# A nanobody against a 4Fe-4S ferredoxin-type protein

A methionine on one of the target's helices lay at the heart of the binding site, surrounded by side chains from the nanobody's framework and all three of its binding loops. The target was a 4Fe-4S ferredoxin-type domain-containing protein from Chloroflexota, possibly just one domain of it. All structures and binding changes described here were computed predictions, not observations.

Target sequence: MSLRRLILTKTGQDVSRCRGCRLCDEEYSREQDIPLYSLIQLILMNDEEVLTSRTLWSDEVLRCARDACTRELDLEKILLVLREESIRRGLVKTEGHQ

Starting nanobody: QVQLVESGGGLVQAGGSLRLSCAASGRTSGILHGGWFRQAPGKEREFVAVVKLSSGITDYAHSVKGRFTISRDNAKNTVYLQMNSLKPEDTAVYYCAVLVRLGPGRHEIYWGQGTQVTVSS

Co-folded model of the target and the binder:
């Protein structure tokens, strides 16, 4: 199952609705290796790099993600699904992750 | 700084075939994946197919699986969509897209202008 389809199935959200405004990146955290806008682009093109991103595991990013996309997407729910999928695929990186 | 030019759209009867082409130019060295999306009148844009340019690994929307084939020619910086067994519900504007890595943690999708595909019954 592609990442786009997974997100749609689990959250009811279609990431192709991203309008490219980049508002989700206005407060880029040091805890992110991939900004939220770029994560959305990776999901759209089914790029599994999103599943190994340190960004998925930042509690600060998660806490702010609900309001990061004001119009189209609930990024908090999307991040939670990506965490679950990363675990399911055995892609969680804890040690040596930079 | 990637420009995409689509071609190959048109009018075709149900059951027919079309082949779409998408030529990329400009700063093409960072292109990771090529893909096709489509948008029918009054509907949201939807995913059709993607190919990872390095490996050739593909993925398809369920509605087109088995009928459409995405492919690439890396030497020509071109992505193709072979559309067989076309149905009236495939009628849409088809957009080429490429995912480009612009730098560490920076990714962007570039979009073509779109080409119309109309499938008559």
């Amino acid at each position: 199952m592609s990442l786009r389809r997974l997100i749609l199935t689990k959250t009811g959200q279609d990431v192709s609705r991203c309008r490219g405004c980049r508002l989700c990146d206005e407060e880029y955290s040091r805890e992110q290796d991939i900004p939220l806008y770029s994560l959305i682009q990776l999901i759209l093109m089914n790029d599994e790099e999103v599943l190994t991103s340190r960004t998925l595991w930042s509690d600060e990013v998660l806490r702010c993600a609900r309001d990061a996309c004001t119009r189209e997407l609930d990024l908090e729910k999307i991040l939670l699904v990506l965490r679950e999928e990363s675990i399911r695929r055995g892609l969680v990186k804890t040690e040596g992750h930079q | 700084q990637v420009q995409l030019v689509e071609s190959g759209g048109g009018l075709v009867q149900a059951g027919g075939s079309l082949r779409l082409s998408c030529a990329a130019s400009g700063r093409t060295s960072g292109i990771l994946h090529g893909g096709w999306f489509r948008q029918a009148p009054g509907k949201e844009r939807e995913f059709v197919a993607v190919v990872k340019l390095s490996s050739g690994i593909t993925d398809y929307a369920h509605s087109v699986k088995g009928r459409f084939t995405i492919s690439r020619d890396n030497a020509k910086n071109t992505v193709y969509l072979q559309m067989n067994s076309l149905k009236p519900e495939d009628t849409a504007v088809y957009y080429c897209a490429v995912l480009v890595r612009l730098g560490p943690g920076r990714h962007e999708i570039y979009w073509g202008q779109g080409t119309q595909v109309t499938v008559s019954s």

Residues are numbered sequentially along each chain, without an antibody numbering scheme.

That methionine, target Met45, shared its helix with Tyr37, Ser38, Gln41, Leu42 and Leu44, while Asn46 and Asp47 lay in the loop beyond. The binder's CDR3 ran along this helix, and its framework Phe37 rested against Leu44 and Met45. Each trial altered the best design so far and was compared with it.

## The loops around the methionine helix

Trial 1 changed leucine 32 to phenylalanine and glycine 34 to serine in the binder's CDR1. Leu32 had only grazed target Asp47, and Gly34 had only grazed Met45. Predicted affinity was far lower, and the pair was dropped. The variant could not be placed reliably on the target. Both substitutions added bulk and may have crowded the loop, but their effects could not be separated.

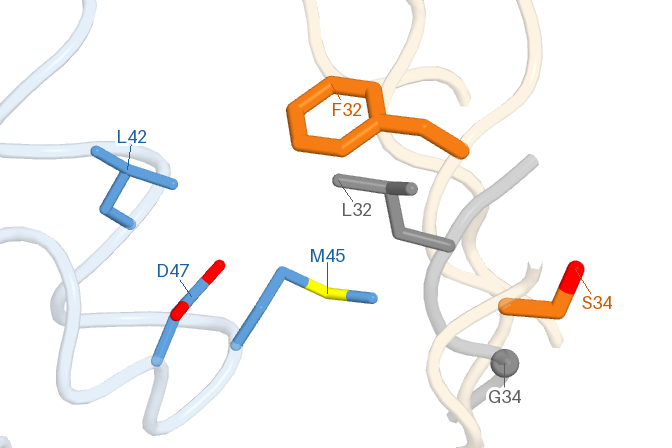
Leucine 32 to phenylalanine and glycine 34 to serine near target Leu42, Met45 and Asp47, with old side chains gray, new ones orange and target residues blue. These views use one predicted model apiece and draw its polar contacts as dashes; the text counts only contacts that most of the models share.

In trial 2, the substitution was valine 98 to leucine in CDR3, where the valine had brushed target Met45. The variant came out ahead in the prediction and became the best design so far. Leu98 itself made no lasting contact with the target. Elsewhere, binder Arg45 gained a hydrogen bond to the Cys18 backbone, the Tyr60 backbone gained one to Arg5, and His107 gained one to Glu49, while Lys52 lost its salt bridge to Glu48. Any benefit was probably indirect.

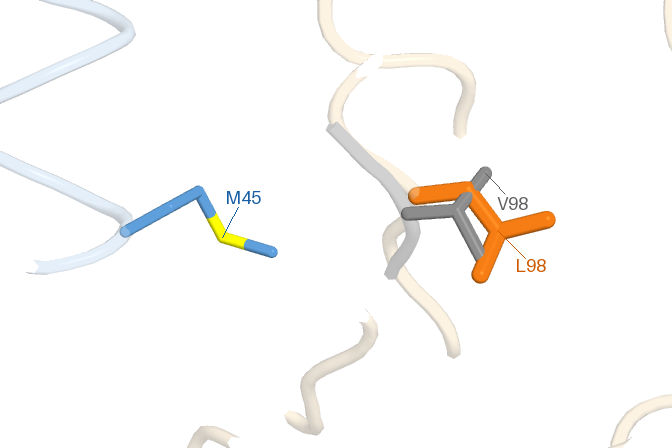
Valine 98 to leucine beside target Met45.

Trial 3 changed glycine 105 to arginine, at a CDR3 position whose backbone hydrogen-bonded to target Ser38. This was computed to be unfavorable, and glycine stayed. Arg105 kept the Ser38 bond, lay against Pro35 and bonded to the Gln32 backbone, although binder His107 let go of Glu49. These contacts did not clearly explain the setback. The loop may have benefited from glycine's flexibility.

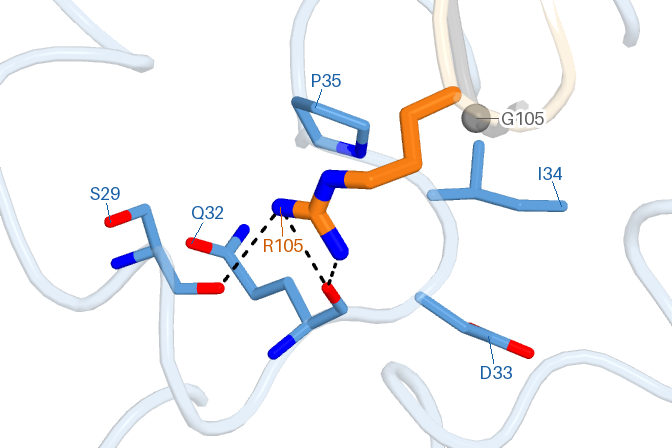
Glycine 105 to arginine near target Gln32, Asp33, Ile34 and Pro35.

Trial 4 combined leucine 99 to phenylalanine with glycine 105 to tyrosine. Binder Leu99 had nestled against target Gln41 and Met45, while Gly105 held Ser38 through its backbone. The modelled interaction became much weaker, so neither was kept. No dependable binding arrangement emerged. An aromatic ring might have been too large at either position.

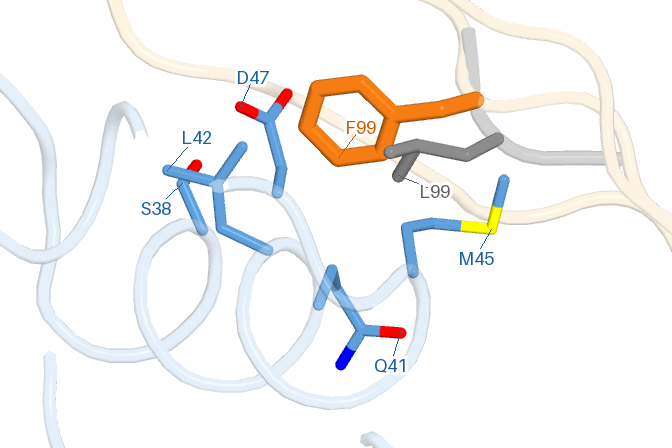
Leucine 99 to phenylalanine, with target Ser38, Gln41, Leu42 and Met45.

Binder Ile109 lay against target Gln41, Leu44 and Met45, and trial 5 changed this isoleucine 109 to threonine. Predicted binding was essentially unchanged, and isoleucine remained. Thr109 hydrogen-bonded to Gln41, framework Trp111 came to rest on Leu44, and the bond from binder His107 to Glu49 disappeared. The new contacts plausibly made up for the lost hydrophobic surface.

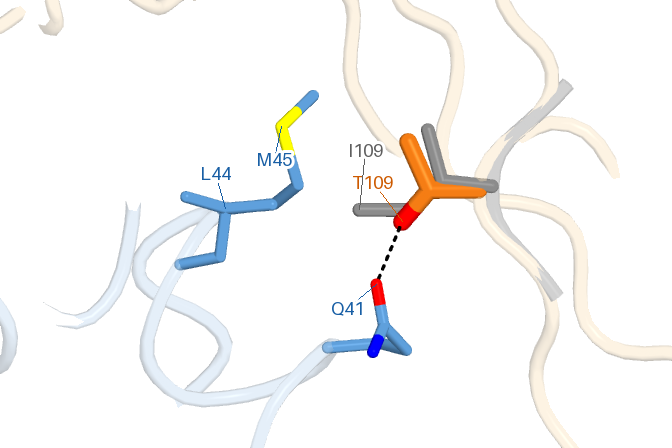
Isoleucine 109 to threonine beside target Gln41, Leu44 and Met45.

## The end of the helix and its flank

Trial 6 tested histidine 33 to phenylalanine in CDR1. The histidine had pressed against target Met45 and Asp47 and hydrogen-bonded to the aspartate. The variant fell far behind in the prediction and was discarded. Its position on the target was uncertain. Phenylalanine offers a ring without hydrogen-bonding atoms, so it probably left the Asp47 carboxylate facing a nonpolar surface.

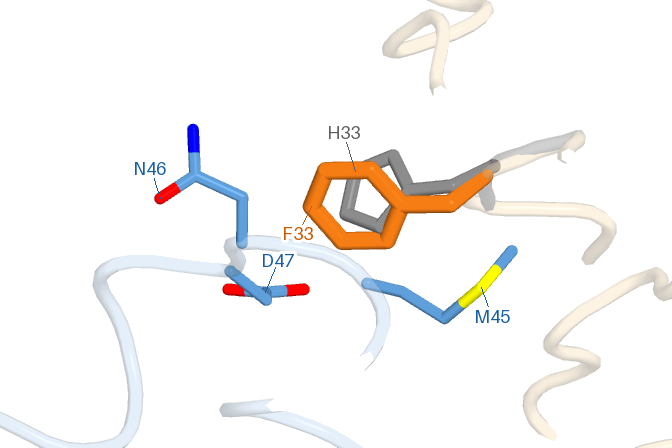
Histidine 33 to phenylalanine, overlaid on the earlier design's pose near target Met45, Asn46 and Asp47.

In trial 7, leucine 99 to glutamine accompanied isoleucine 109 to serine. Both original binder residues had touched target Gln41 and Met45, and Ile109 had also reached Leu44. Predicted binding was sharply reduced, and the pair was set aside. The model found no convincing complex. Making both positions polar may have stripped too much hydrophobic cover from Met45, though neither substitution could be blamed alone.

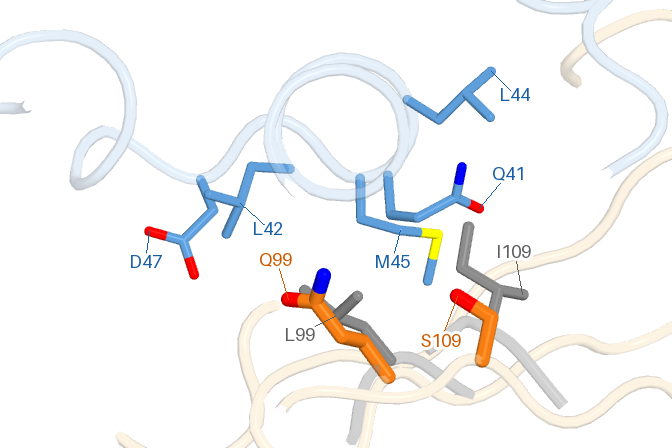
Leucine 99 to glutamine and isoleucine 109 to serine, overlaid on the earlier pose near target Gln41, Leu44 and Met45.

Trial 8 paired lysine 52 to histidine, in CDR2, with isoleucine 109 to threonine. Lys52 now only skimmed target Asn46 and Glu48, while Ile109 still lay against Gln41, Leu44 and Met45. Predicted affinity was higher, and both substitutions were carried forward.

His52 hydrogen-bonded to the backbone of Met45 and Asn46, and Thr109 again bonded to Gln41. Binder Leu99 gained contact with Leu42 and Trp111 with Leu44, whereas Ala97 left Met45 and His107 left Glu49. Since threonine alone had made little difference, the histidine probably mattered, by itself or together with it. Backbone carbonyls at a helix end often lack partners, which a histidine can supply.

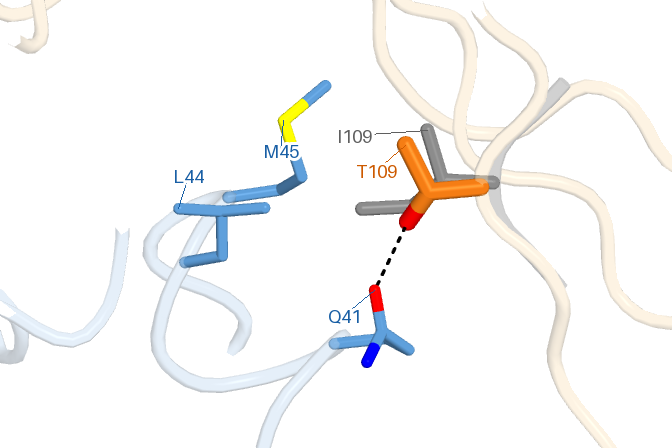
Isoleucine 109 to threonine, with target Gln41, Leu44 and Met45.

Trial 9 changed histidine 33 to lysine, replacing the binder ring that touched target Met45 and hydrogen-bonded to Asp47. This was computed to be strongly unfavorable, and histidine was retained. Lys33 still touched both residues, but its hydrogen bonds went to the backbone of Met45 and Asn46. Binder His52 lost its bonds to that same backbone, and Arg45 lost its bond to the Ser16 backbone. The lysine seemed to displace a neighbor while, like phenylalanine, failing to replace the bond to Asp47.

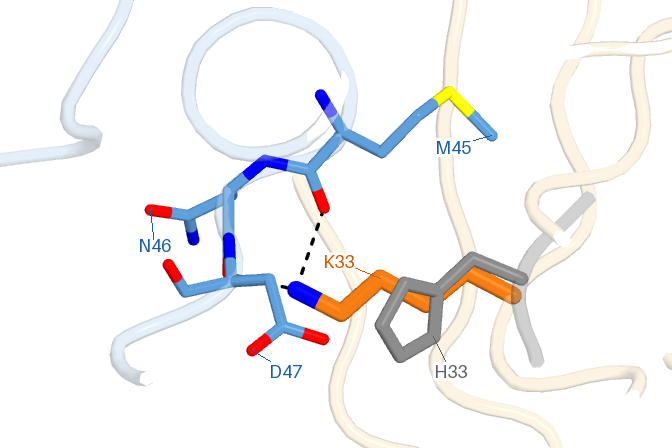
Histidine 33 to lysine beside target Met45, Asn46 and Asp47.

Trial 10 changed histidine 107 to tyrosine in CDR3. His107 had rested on target Ser38 and Leu42, with a backbone hydrogen bond to Ser38. The modelled interaction grew stronger, making this the best design so far. Tyr107 preserved those contacts, extended to Ile34 and hydrogen-bonded to Glu49. Binder Arg106 also settled against Pro35, while Leu99 lost touch with Leu42. The longer aromatic side chain appeared to suit a hydrophobic patch with an acidic residue at its edge.

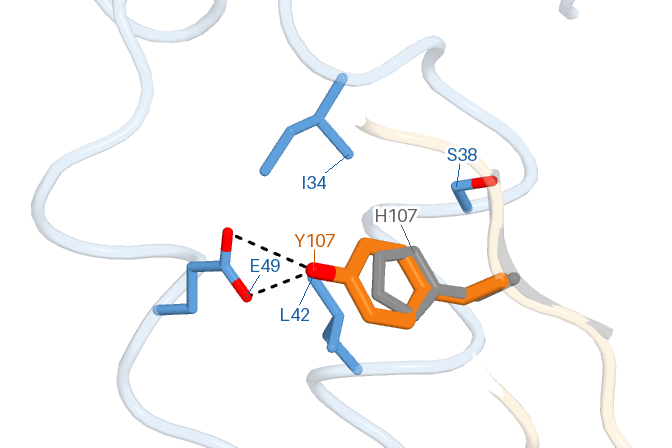
Histidine 107 to tyrosine among target Ile34, Ser38, Leu42 and Glu49.

## The rim and the CDR3 contacts

In trial 11, leucine 98 to valine restored the binder's original residue at a position now in marginal contact with target Met45. Predicted affinity hardly moved, and leucine stayed. Val98 was just as peripheral, although binder Tyr107 made closer contact with Glu49. Leucine's earlier advantage may have depended on surroundings that had since changed.

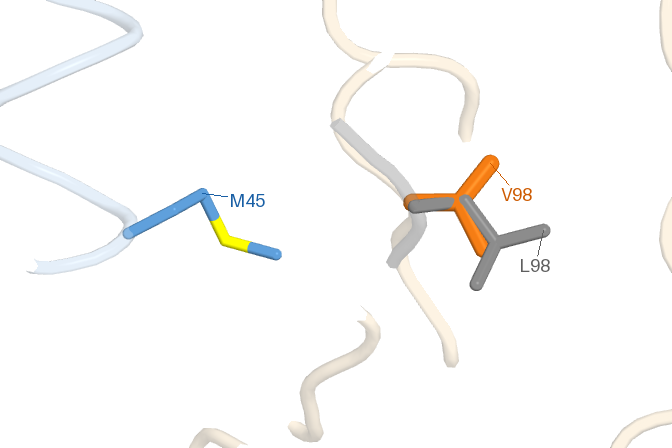
Leucine 98 to valine next to target Met45.

Trial 12 changed leucine 32 to methionine, where the binder's leucine had been at the fringe of target Asp47. The prediction put the two designs about level, so leucine was kept. Met32 likewise only brushed Asp47, and binder Tyr107 lost contact with Ile34. A flexible side chain of similar size apparently fitted here without adding anything.

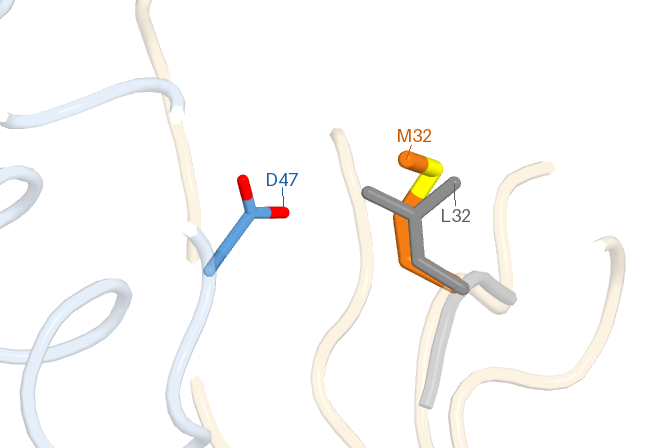
Leucine 32 to methionine near target Asp47.

Trial 13 tested tyrosine 107 to serine. The binder's tyrosine had covered target Ile34, Ser38 and Leu42 and hydrogen-bonded to Ser38 and Glu49. Predicted binding was greatly reduced, and the substitution was dropped. No reliable bound structure was obtained. Serine also carries a hydroxyl, but was presumably too short to cover the patch or reach Glu49.

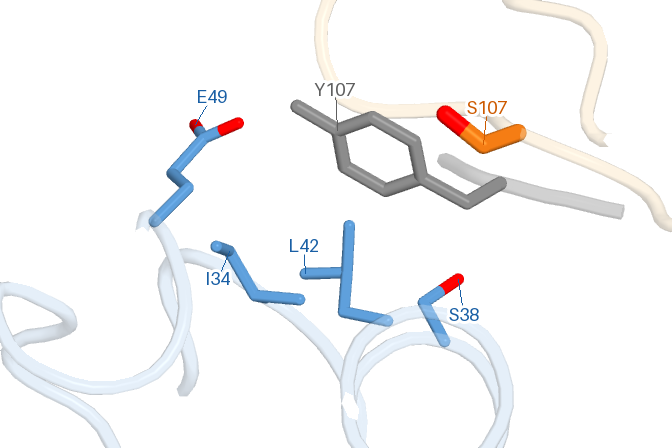
Tyrosine 107 to serine, overlaid on the earlier pose with target Ile34, Ser38, Leu42 and Glu49.

Binder Asp59, in CDR2, hydrogen-bonded to target Ser2, and trial 14 changed this aspartate 59 to threonine. The modelled interaction was about as strong as before, and aspartate remained. Thr59 bonded to Asn46 instead. One polar contact seemed to substitute for another, with no need for a negative charge.

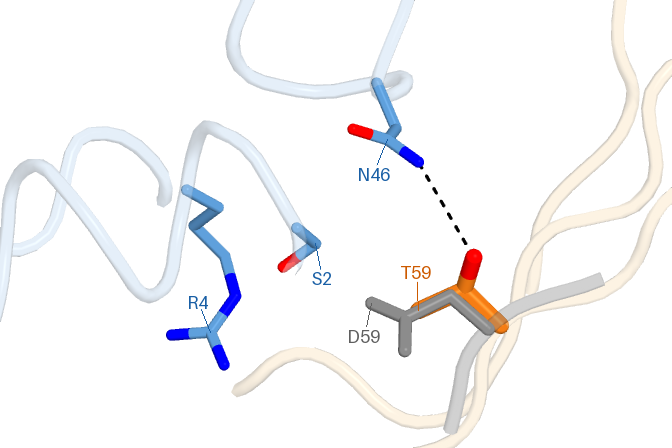
Aspartate 59 to threonine among target Ser2, Arg4 and Asn46.

Trial 15 combined histidine 52 to phenylalanine with leucine 98 to isoleucine. Binder His52 had hydrogen-bonded to the backbone of target Met45 and Asn46, while Leu98 had scarcely reached Met45. The pair came out far behind in the prediction and was not adopted. Phe52 merely leaned on Asn46, and Ile98 had no consistent target contact. Binder Val50 also lost Met45, and Tyr107 lost Ile34. Losing the histidine's hydrogen bonds was the likelier cause, but an effect of isoleucine could not be excluded.

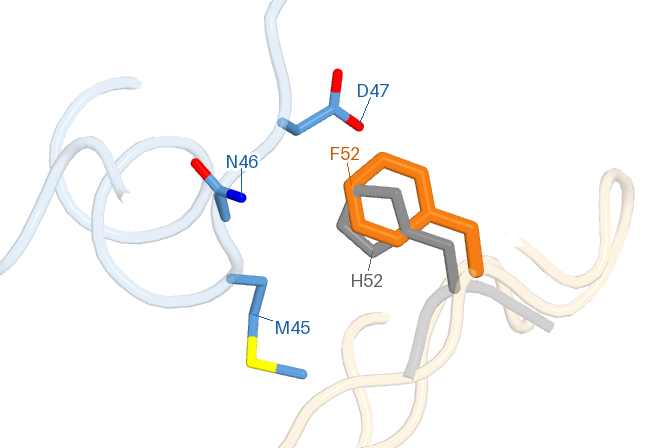
Histidine 52 to phenylalanine beside target Met45, Asn46 and Asp47.

Trial 16 changed leucine 98 to aspartate, placing a charge where the binder lightly touched target Met45. Predicted binding was practically unchanged, and leucine was retained. Asp98 stayed at the margin of Met45, and the backbone bond from binder Gly105 to Ser38 was lost. Tolerance of so different a residue suggested that this side chain contributed little directly.

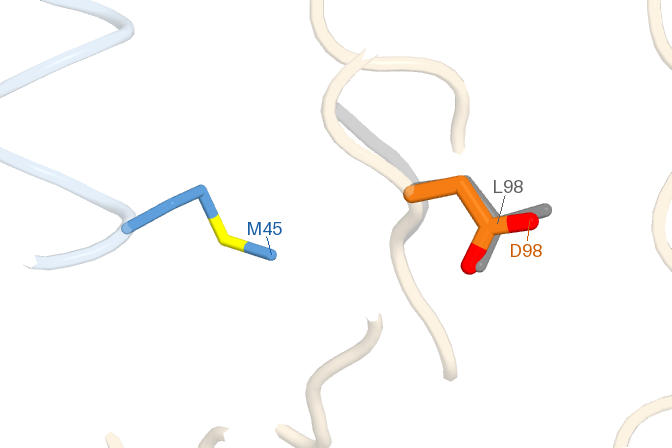
Leucine 98 to aspartate near target Met45.

In trial 17, the substitution was tyrosine 107 to glutamine, at the binder position spanning target Ile34, Ser38, Leu42 and Glu49. Predicted affinity was much lower, and tyrosine stayed. The model could not settle on a trustworthy complex. Glutamine is longer than serine and can donate hydrogen bonds, but both lack the flat ring of histidine and tyrosine, which was probably what this surface required.

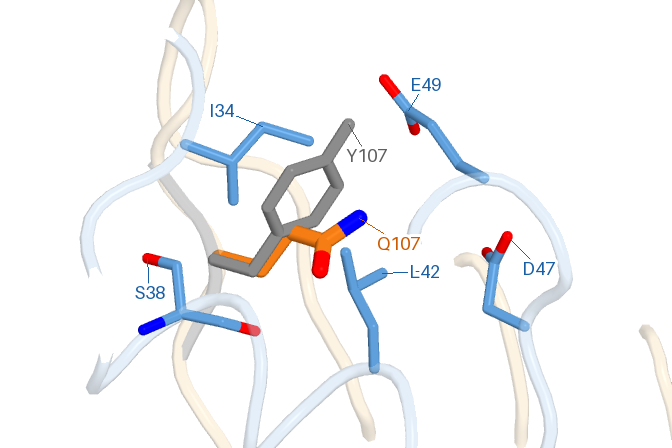
Tyrosine 107 to glutamine, overlaid on the earlier pose with target Ile34, Ser38, Leu42 and Glu49.

Trial 18 changed glutamate 108 to aspartate. Binder Glu108 had formed a salt bridge with target Arg22 and both touched and hydrogen-bonded to Tyr37. The substitution was computed to be roughly neutral and was not carried forward. Asp108 made the same contacts, suggesting that a carboxylate on either length of side chain could serve.

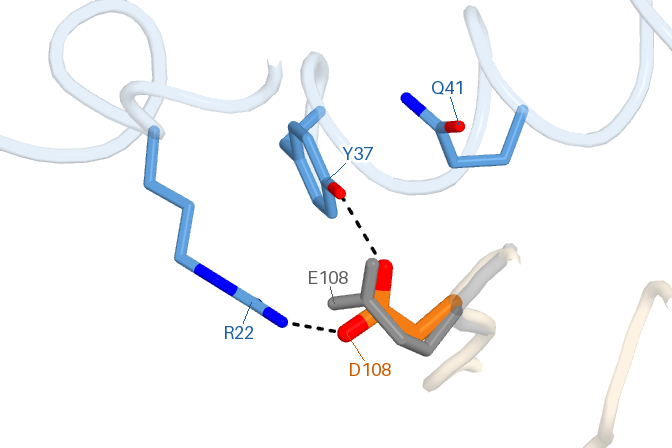
Glutamate 108 to aspartate with target Arg22, Tyr37 and Gln41.

## What the target asked of a binder

The best design overall was the one from trial 10, carrying lysine 52 to histidine, valine 98 to leucine, histidine 107 to tyrosine and isoleucine 109 to threonine. Its predicted affinity was far higher than that of the starting nanobody, and its interface was modelled with confidence.

Final nanobody: QVQLVESGGGLVQAGGSLRLSCAASGRTSGILHGGWFRQAPGKEREFVAVVHLSSGITDYAHSVKGRFTISRDNAKNTVYLQMNSLKPEDTAVYYCALLVRLGPGRYETYWGQGTQVTVSS

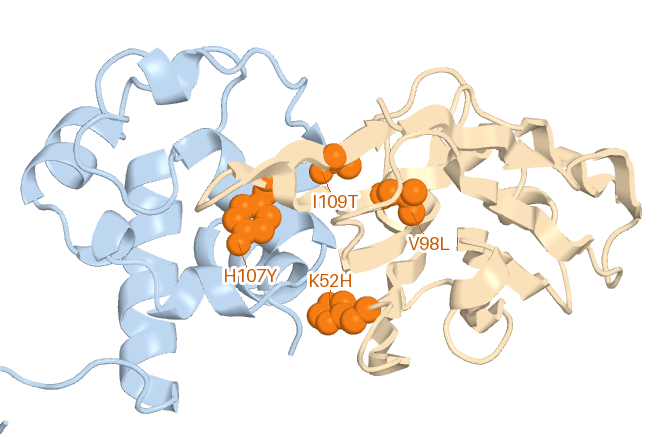
The final complex, with the target pale blue, the binder pale orange and the side chains that differ from the start as orange spheres.

The predictions favored hydrophobic cover for target Leu44 and Met45, supplied by binder Phe37, Val50, Leu99 and Trp111, although only Leu99 was varied and never alone. Beside that patch they favored compact polar rings, with His33 bonding to Asp47 and His52 to the backbone at the helix end. Position 107 did best with tyrosine, an aromatic ring over Ile34 and Leu42 with a hydroxyl for Glu49.

Either acidic residue served at binder position 108, opposite target Arg22 and Tyr37, and position 109 accepted isoleucine or a threonine bonded to Gln41. Positions 32, 59 and 98 tolerated some change.

The predictions argued against phenylalanine or lysine at 33, serine or glutamine at 107, and arginine in place of Gly105. Paired substitutions also gave reason to avoid added bulk at 32 and 34, aromatic rings at 99 and 105, polar residues at both 99 and 109, and phenylalanine at 52 with isoleucine at 98.